# Designing a minibinder for a periplasmic heavy metal sensor

A phenylalanine sits in the loop at the end of our target, just beyond a helical surface of hydrophobic side chains bordered by charges. The target is a periplasmic heavy metal sensor from a candidate division WOR-3 bacterium, possibly just one domain of it, and the binder is a helical protein of 76 residues. However plausible they look, the structures and binding effects here are computed, not measured.

Target sequence: MKKIIFLVLPILLLFAQEEFERKDPREIIERVRIYKLTEALDLSEEQAAKLFPHLKEMRKNEQEFQRQRMELLKDLKDLLNRKADESEIIKVLNRYQELQKKRMESQINEIEGIKKILTPEQQAKFLIFQEEFEQEIRELIKEVRSRHRFQPK

Starting binder: SLLRLALLLAIAVIEAQESGEKDPQGVVKVANDFVKDVVRENNVSDDDKAVMRGMLKNAVGNLGLQADEEEFDSLV

Predicted starting complex, target first:
Amino acid sequence: MKKIIFLVLPILLLFAQEEFERKDPREIIERVRIYKLTEALDLSEEQAAKLFPHLKEMRKNEQEFQRQRMELLKDLKDLLNRKADESEIIKVLNRYQELQKKRMESQINEIEGIKKILTPEQQAKFLIFQEEFEQEIRELIKEVRSRHRFQPK
Amino acid sequence: SLLRLALLLAIAVIEAQESGEKDPQGVVKVANDFVKDVVRENNVSDDDKAVMRGMLKNAVGNLGLQADEEEFDSLV
Repeated sequence: MKKIIFLVLPILLLFAQEEFERKDPREIIERVRIYKLTEALDLSEEQAAKLFPHLKEMRKNEQEFQRQRMELLKDLKDLLNRKADESEIIKVLNRYQELQKKRMESQINEIEGIKKILTPEQQAKFLIFQEEFEQEIRELIKEVRSRHRFQPK
Repeated sequence: SLLRLALLLAIAVIEAQESGEKDPQGVVKVANDFVKDVVRENNVSDDDKAVMRGMLKNAVGNLGLQADEEEFDSLV
């Protein structure tokens, strides 16, 4: 009980100190992820200072990929709706393929960056943590939905 | 446990936003019910309950939700 209060209280007090500004709930999830990751990997201050800007850039790159992917899928839907020529469809399919290739290359470079910061043991813990945290988020979504049905008024 | 509360609040806000619900009562209810479960499961002292209620009110406010103070008192 006492150790849990000391670990969590600073995070809740951070939430309490900004009464005039609305916080993005996705940013809160990321702050909890950062806290839990630091503890799970036993990161040094130096490692944390290098790792977290790198992870932020990785998240930004993934968001940009998803944005571009959704645009290409919308383009394909529009082409199919107006029964466009196959040559137009092929062009968008090639752009989708190239986007996925660029994502793969980016992910390889991102992994190499992590290897320069983390020990092999920490790298293994990082991979395990990412899966377990995503599982916790999915379980919490189920719990939220079981407690209240959200619907428009 | 309290980190789990922070995650639960954030997820409840996301669910409310995606559904189009404009009333914060659903988020407050989810959060308060979770706190009640923690209190029951851990035999929390009255002093610790008061601290948890204050943290909950502040966390809800910082997420940009306005809820009746009476709702917190009746649910926690």

Each variant is built from, and compared with, the parent sequence, meaning the best design up to that point.

## The first helix and its neighbors

The first variant combines L7K, A10L, I14V and K29E. The binder's Leu7 nestles among target Ile29, Val32, Phe133, Ile137 and Leu140. Its Ala10 and Ile14 flank target Pro25, and its Lys29 hydrogen-bonds to the backbone of target Arg147. The predicted interaction suffers badly, and no reliable pose emerges. Burying a lysine among hydrophobic residues is a likely cost, though the other substitutions may contribute.

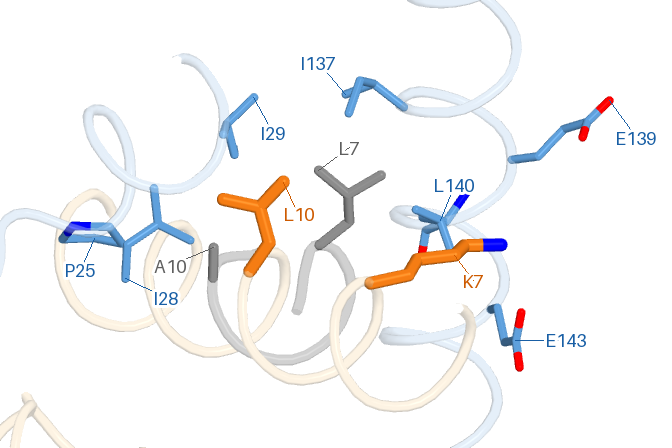
L7K and A10L overlaid on the parent's pose near target Pro25, Ile29 and Leu140, with old side chains gray, new ones orange and target residues blue. Throughout, dashed lines are the polar contacts of just the one model drawn; some don't hold up in repeat predictions, and the text doesn't count them.

Next come L7F, E18K, G20Y and K29M. Besides revisiting Leu7 and Lys29, these replace Glu18, which pairs with target Arg26, and Gly20, which grazes target Pro152. Introduced together, they severely compromise the predicted affinity. The model cannot place this binder with confidence. Phenylalanine may be too bulky for the leucine's pocket, and Lys18 would face a like charge.

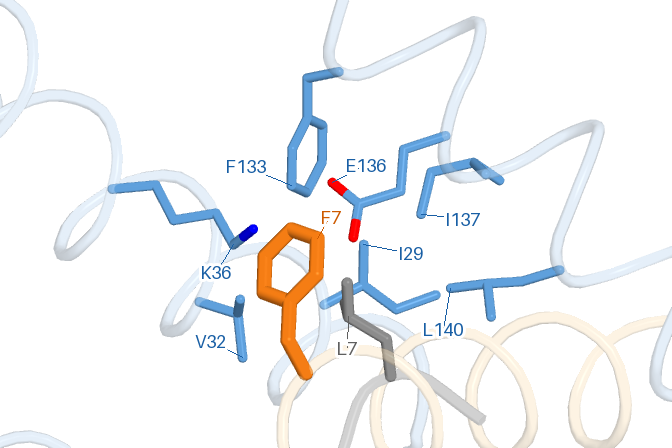
L7F overlaid on the parent's pose, among target Ile29, Val32, Phe133 and Ile137.

Another variant carries I14E, E15Q, E21M and A59W. Ile14 lies against target Pro25 and Arg26, Glu15 forms a salt bridge with target Arg145, Glu21 hydrogen-bonds to target His148, and Ala59 touches target Phe15. In summary, the prediction is a setback. No dependable pose is available, but giving up both hydrophobic packing and polar partners could account for it.

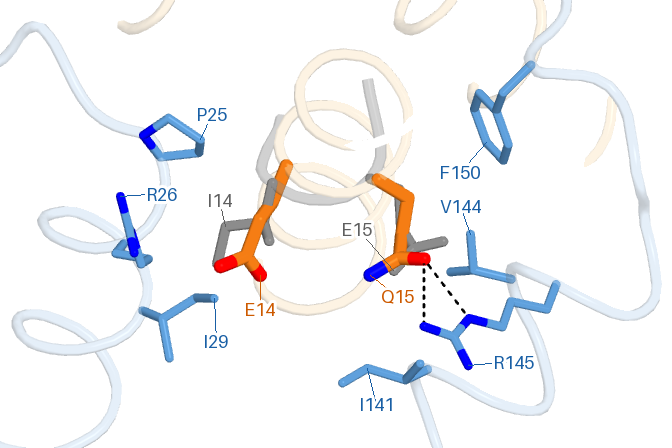
E15Q and I14E, with target Pro25, Arg26, Arg145 and Phe150.

P24L changes a proline in the binder's second helix that has no lasting contact with the target. The predicted call is essentially no effect on binding. Leucine also stays out of the interface. Nearby, the binder's Asp23 takes over from Glu21 in contacting target His148 and Phe150, apparently an even trade. The parent stays.

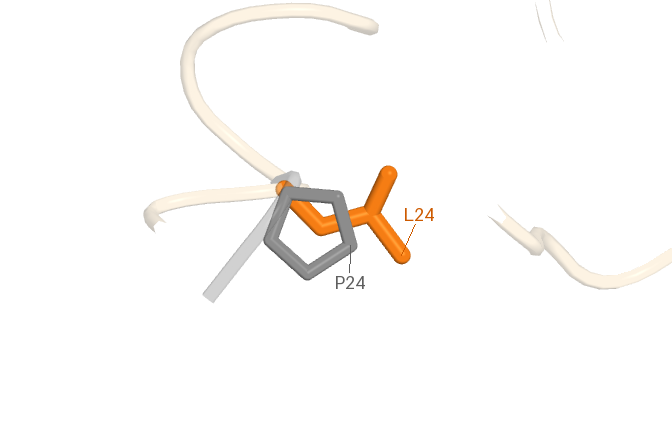
P24L, with no target residue close enough to be drawn.

A6K, A12N, E15R and G26I arrive together. Ala6 rests on target Phe15, Ala12 on Val144, and Glu15 on Val144, Arg145 and Phe150, while Gly26 skims the target's terminal loop. The modelled interaction suffers heavily, leaving no trustworthy pose. One suspect is Arg15, which would turn the attraction to target Arg145 into repulsion.

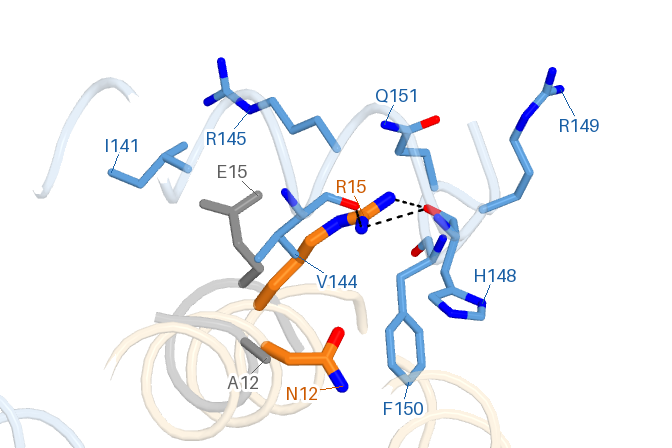
E15R and A12N, with target Val144, Arg145 and Phe150.

The next set is R4L, A6S, A10E and E15D. Arg4 forms salt bridges with target Glu136 and Glu143, and the other positions face target Phe15, Ile29 and Arg145, respectively. With these substitutions, the expected affinity falls sharply. There is no convincing pose to inspect, although a carboxylate at position 10 seems ill suited to its hydrophobic surroundings.

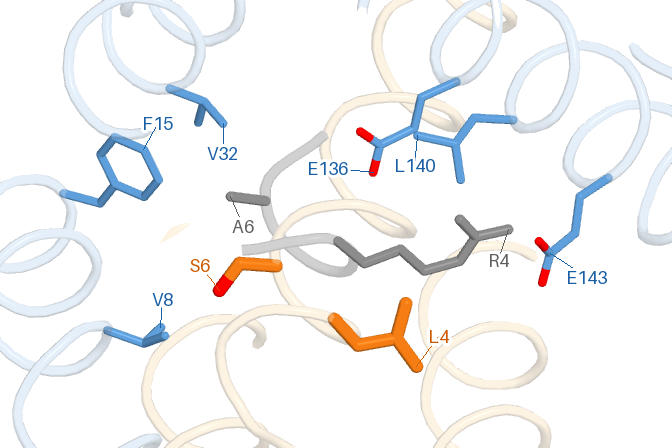
R4L and A6S overlaid on the parent's pose, near target Phe15, Glu136 and Glu143.

## Along the target's Pro25, Ile28 and Val32

A10W alone replaces the methyl group that fits against target Pro25, Ile28 and Ile29. This amounts to a predicted setback, and the binder finds no well-defined pose. Tryptophan is hydrophobic like its neighbors, so size is the likely problem: the helices seem to approach too closely here for a large ring.

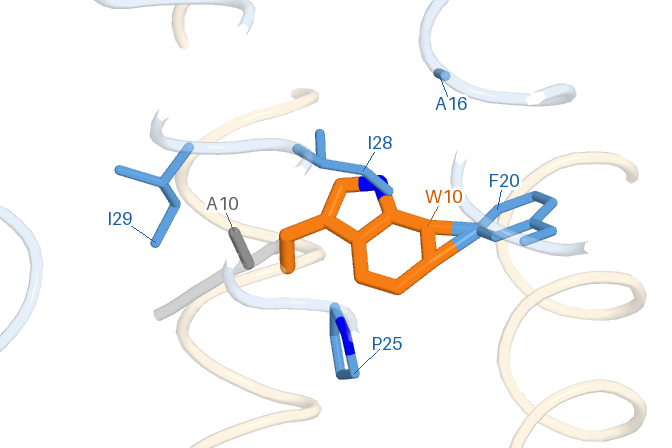
A10W, with target Pro25, Ile28 and Ile29.

A6E puts an acid in place of the alanine touching target Phe15. The call from the model is enhanced binding. Glu6 only brushes target Ile28 and Val32, while the binder's Val30 gains contact with target Phe150. These small changes do not fully explain the gain, though an acid may suit the neighborhood of target Arg31. This variant becomes the parent sequence.

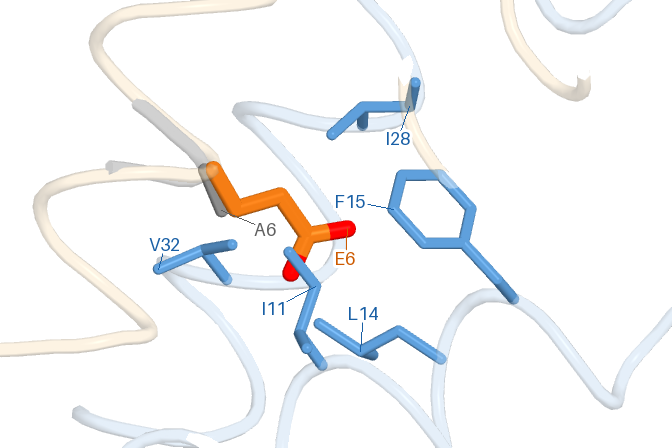
A6E, with target Phe15, Ile28 and Val32.

## The target's Leu140 and its acidic border

L8I, I11S, A59V and G64A are tested together. Leu8 covers target Leu140, Glu143 and Val144, and Ile11 reaches Ile137, Leu140, Ile141 and Val144. Ala59 now has no stable contact, and Gly64 just reaches target Arg22. The computed interaction suffers greatly. The pose moves, and Ile8 and Ser11 each retain only Leu140. Serine probably leaves much of the isoleucine's hydrophobic space unfilled.

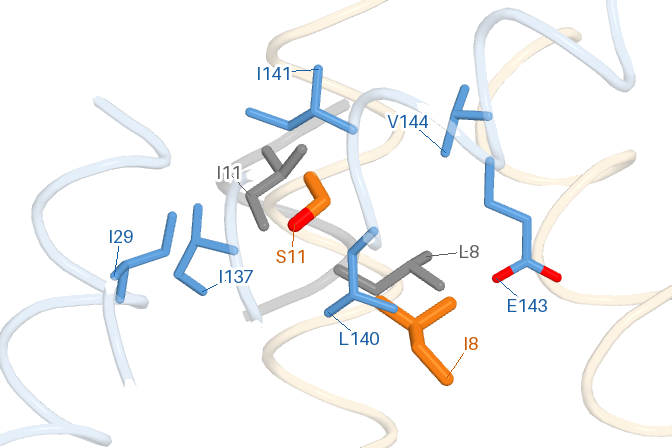
I11S and L8I, with target Ile137, Leu140, Ile141 and Val144.

R4Q, E18I, G20P and L63I follow. They replace the charged partners of target Glu136, Glu143 and Arg26, a loop glycine near target Pro152, and a leucine on target Ile28. Together they compromise the predicted affinity. The salt bridges disappear, the binder shifts, and its Ala16, Ser19 and Val30 all leave target Phe150. Proline may reshape the binder's loop, but its role cannot be separated from the rest.

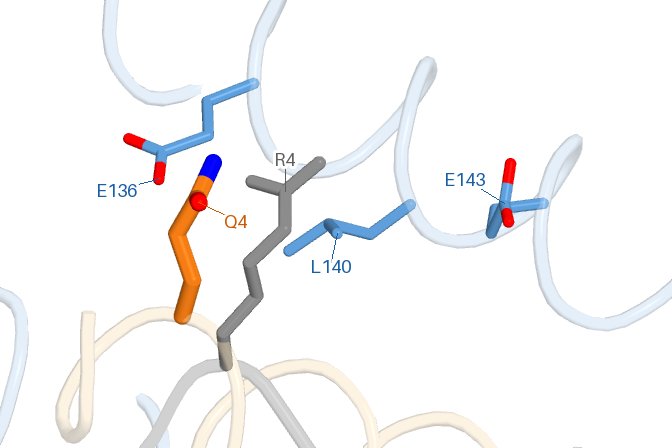
R4Q, with target Glu136, Leu140 and Glu143.

R4N by itself removes the arginine that bridges to target Glu136 and Glu143 and leans on Leu140. Overall, the change is predicted to be about neutral. Asn4 hydrogen-bonds to target Lys36 instead. Either this compensates or the salt bridges are worth little, as is common near solvent. The parent keeps Arg4.

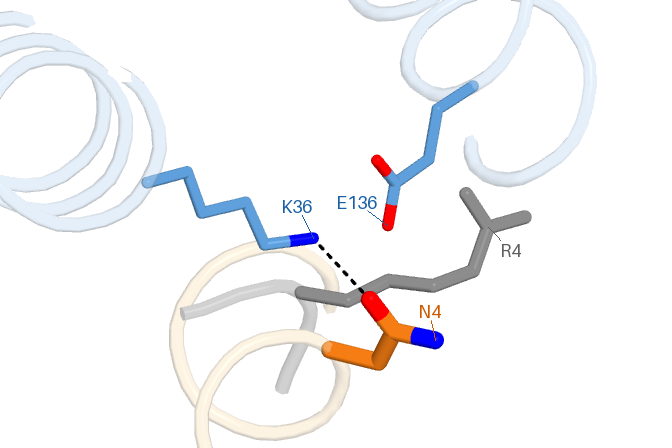
R4N, with the old binder overlaid on the new pose, near target Lys36 and Glu136.

## The second and third helices

D33Q alters an aspartate that lies against target Arg147 and shares a backbone hydrogen bond with it. The predicted verdict is reduced binding. Gln33 makes no persistent contact, suggesting that the short, negative side chain helps hold the arginine against the binder's second helix.

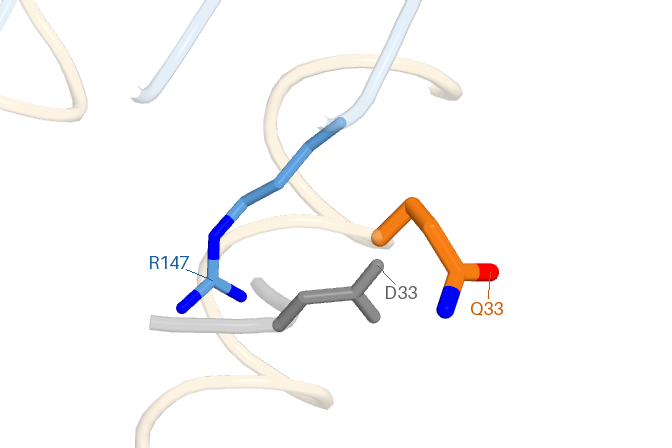
D33Q beside target Arg147.

The following variant combines A10S, V35I, G61S and N62L. Ala10 occupies the spot by target Pro25, Ile28 and Ile29, Val35 and Gly61 have no regular target partners, and Asn62 grazes target Lys23. The predicted interaction benefits. Ser10 is small enough to stay against Pro25 and Ile29, Leu62 settles onto Lys23 and Pro25, and Ser61 lightly touches target Arg22. The leucine's packing may help, as may replacing a helical glycine, but no substitution is isolated. All four enter the parent sequence.

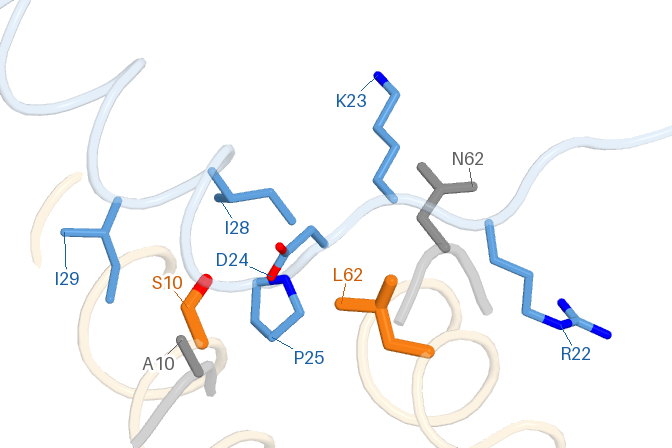
N62L and A10S, with the old binder overlaid on the new pose, near target Lys23, Pro25 and Ile29.

F34H swaps out a phenylalanine that only skims target Glu143 and Arg147. Once it is introduced, the modelled affinity is badly compromised. Yet His34 contacts target Val144, Arg147 and His148, and the binder's Glu41 gains a salt bridge to Arg147. Binder residues 6, 8 and 19 lose some packing, but the contacts hardly explain so large a drop. Phe34 may support the binder's own core.

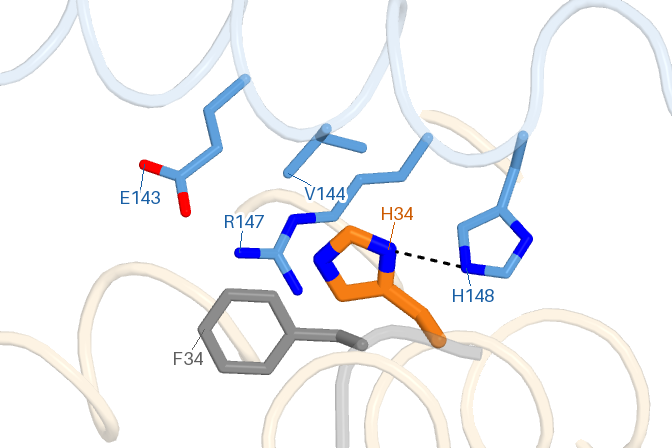
F34H, with the old binder overlaid on the new pose, near target Val144, Arg147 and His148.

## Across the hydrophobic face

L3V, L7E, D37I and L62Y span all three binder helices. Leu3 contacts target Tyr35 and Lys36, Leu7 fills its hydrophobic pocket, Asp37 pairs with target Arg147, and Leu62 covers target Lys23 and Pro25. The result is a major predicted setback, with no credible pose. A buried charge at position 7 is again a plausible cause, alongside the removal of Asp37's salt bridge.

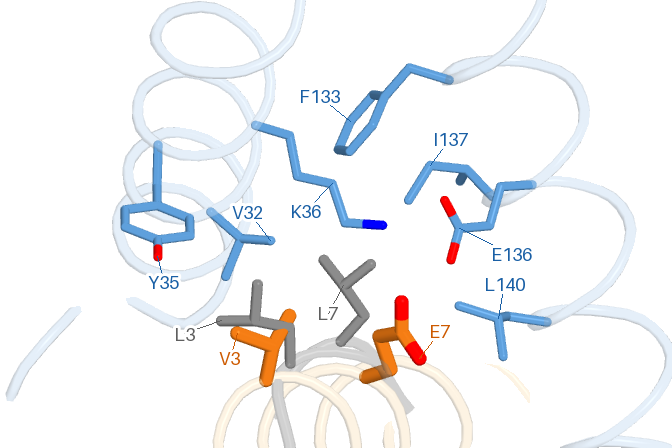
L7E and L3V overlaid on the parent's pose, near target Val32, Tyr35, Phe133 and Ile137.

Next are E6V, A12S, A16E and E21Q. Glu6 by now rests on target Ile28 and Val32, Ala12 on Val144 and Ala16 on Phe150, while Glu21 hydrogen-bonds to target His148 and the Gln151 backbone. The model calls for greatly reduced binding. In a shifted pose, Val6 keeps Val32, Ser12 hardly reaches Val144, and Glu16 and Gln21 lose contact altogether. The binder's Glu15 and Ser19 also leave Phe150, so a loosened hold on the target's loop is a likely explanation.

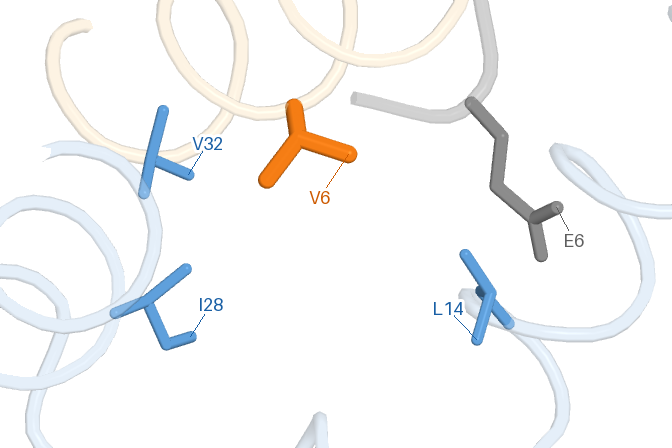
E6V, with the old binder overlaid on the new pose, near target Ile28 and Val32.

A12V enlarges the alanine facing target Val144. The predicted interaction benefits. Val12 keeps the same partner, and binder residues Leu3, Val30 and Phe34 gain contacts with target Val32, His148 and Glu143, respectively, while Leu8 and Glu15 give up some packing. A slightly larger hydrophobic group probably fits Val144 more snugly. The substitution is kept.

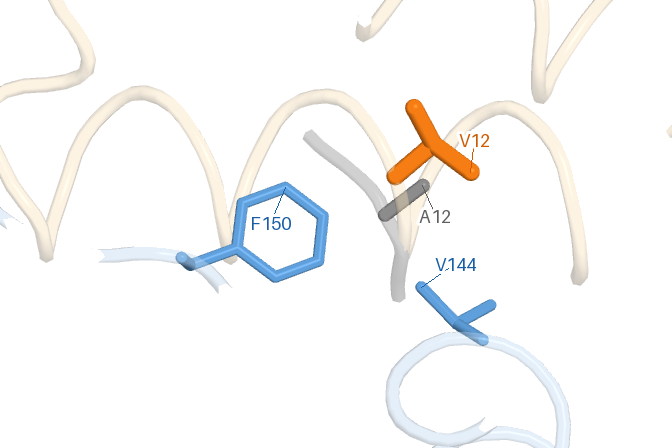
A12V, with target Val144 and Phe150.

## The whole interface

The A12V variant is the best design overall, carrying A6E, A10S, A12V, V35I, G61S and N62L. It is predicted to bind far better than the starting design, with a confidently modelled interface. In that model, the binder's Glu6 forms a salt bridge with target Arg31, while Leu62 is no longer among the contacts.

Final binder: SLLRLELLLSIVVIEAQESGEKDPQGVVKVANDFIKDVVRENNVSDDDKAVMRGMLKNAVSLLGLQADEEEFDSLV

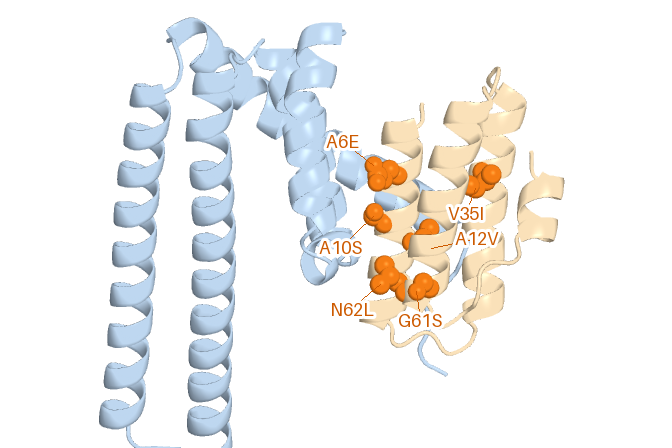
The final complex, with the target pale blue, the binder pale orange and side chains that differ from the start as orange spheres.

The predictions favor a binder whose first helix lays hydrophobic side chains along the target's helices: Leu7 among Ile29, Val32, Phe133, Ile137 and Leu140, Ile11 against Leu140, Ile141 and Val144, and Val12 on Val144. Position 10 does best with a small residue, alanine or serine, against target Pro25 and Ile29. The binder's Ala16, Ser19 and Val27 keep target Phe150 covered.

Around the edge, the models favor acids facing the target's arginines: Glu6 at Arg31, Glu15 at Arg145, Glu18 at Arg26, and Asp33 and Asp37 near Arg147. Positions 4 and 24 tolerate at least some change.

The clearest things to avoid, because each is predicted to weaken binding on its own, are tryptophan at 10, glutamine at 33 and histidine at 34. The combined variants also argue, less directly, against charge or extra bulk at 7, a small polar residue at 11, and positive charges opposite the target's arginines.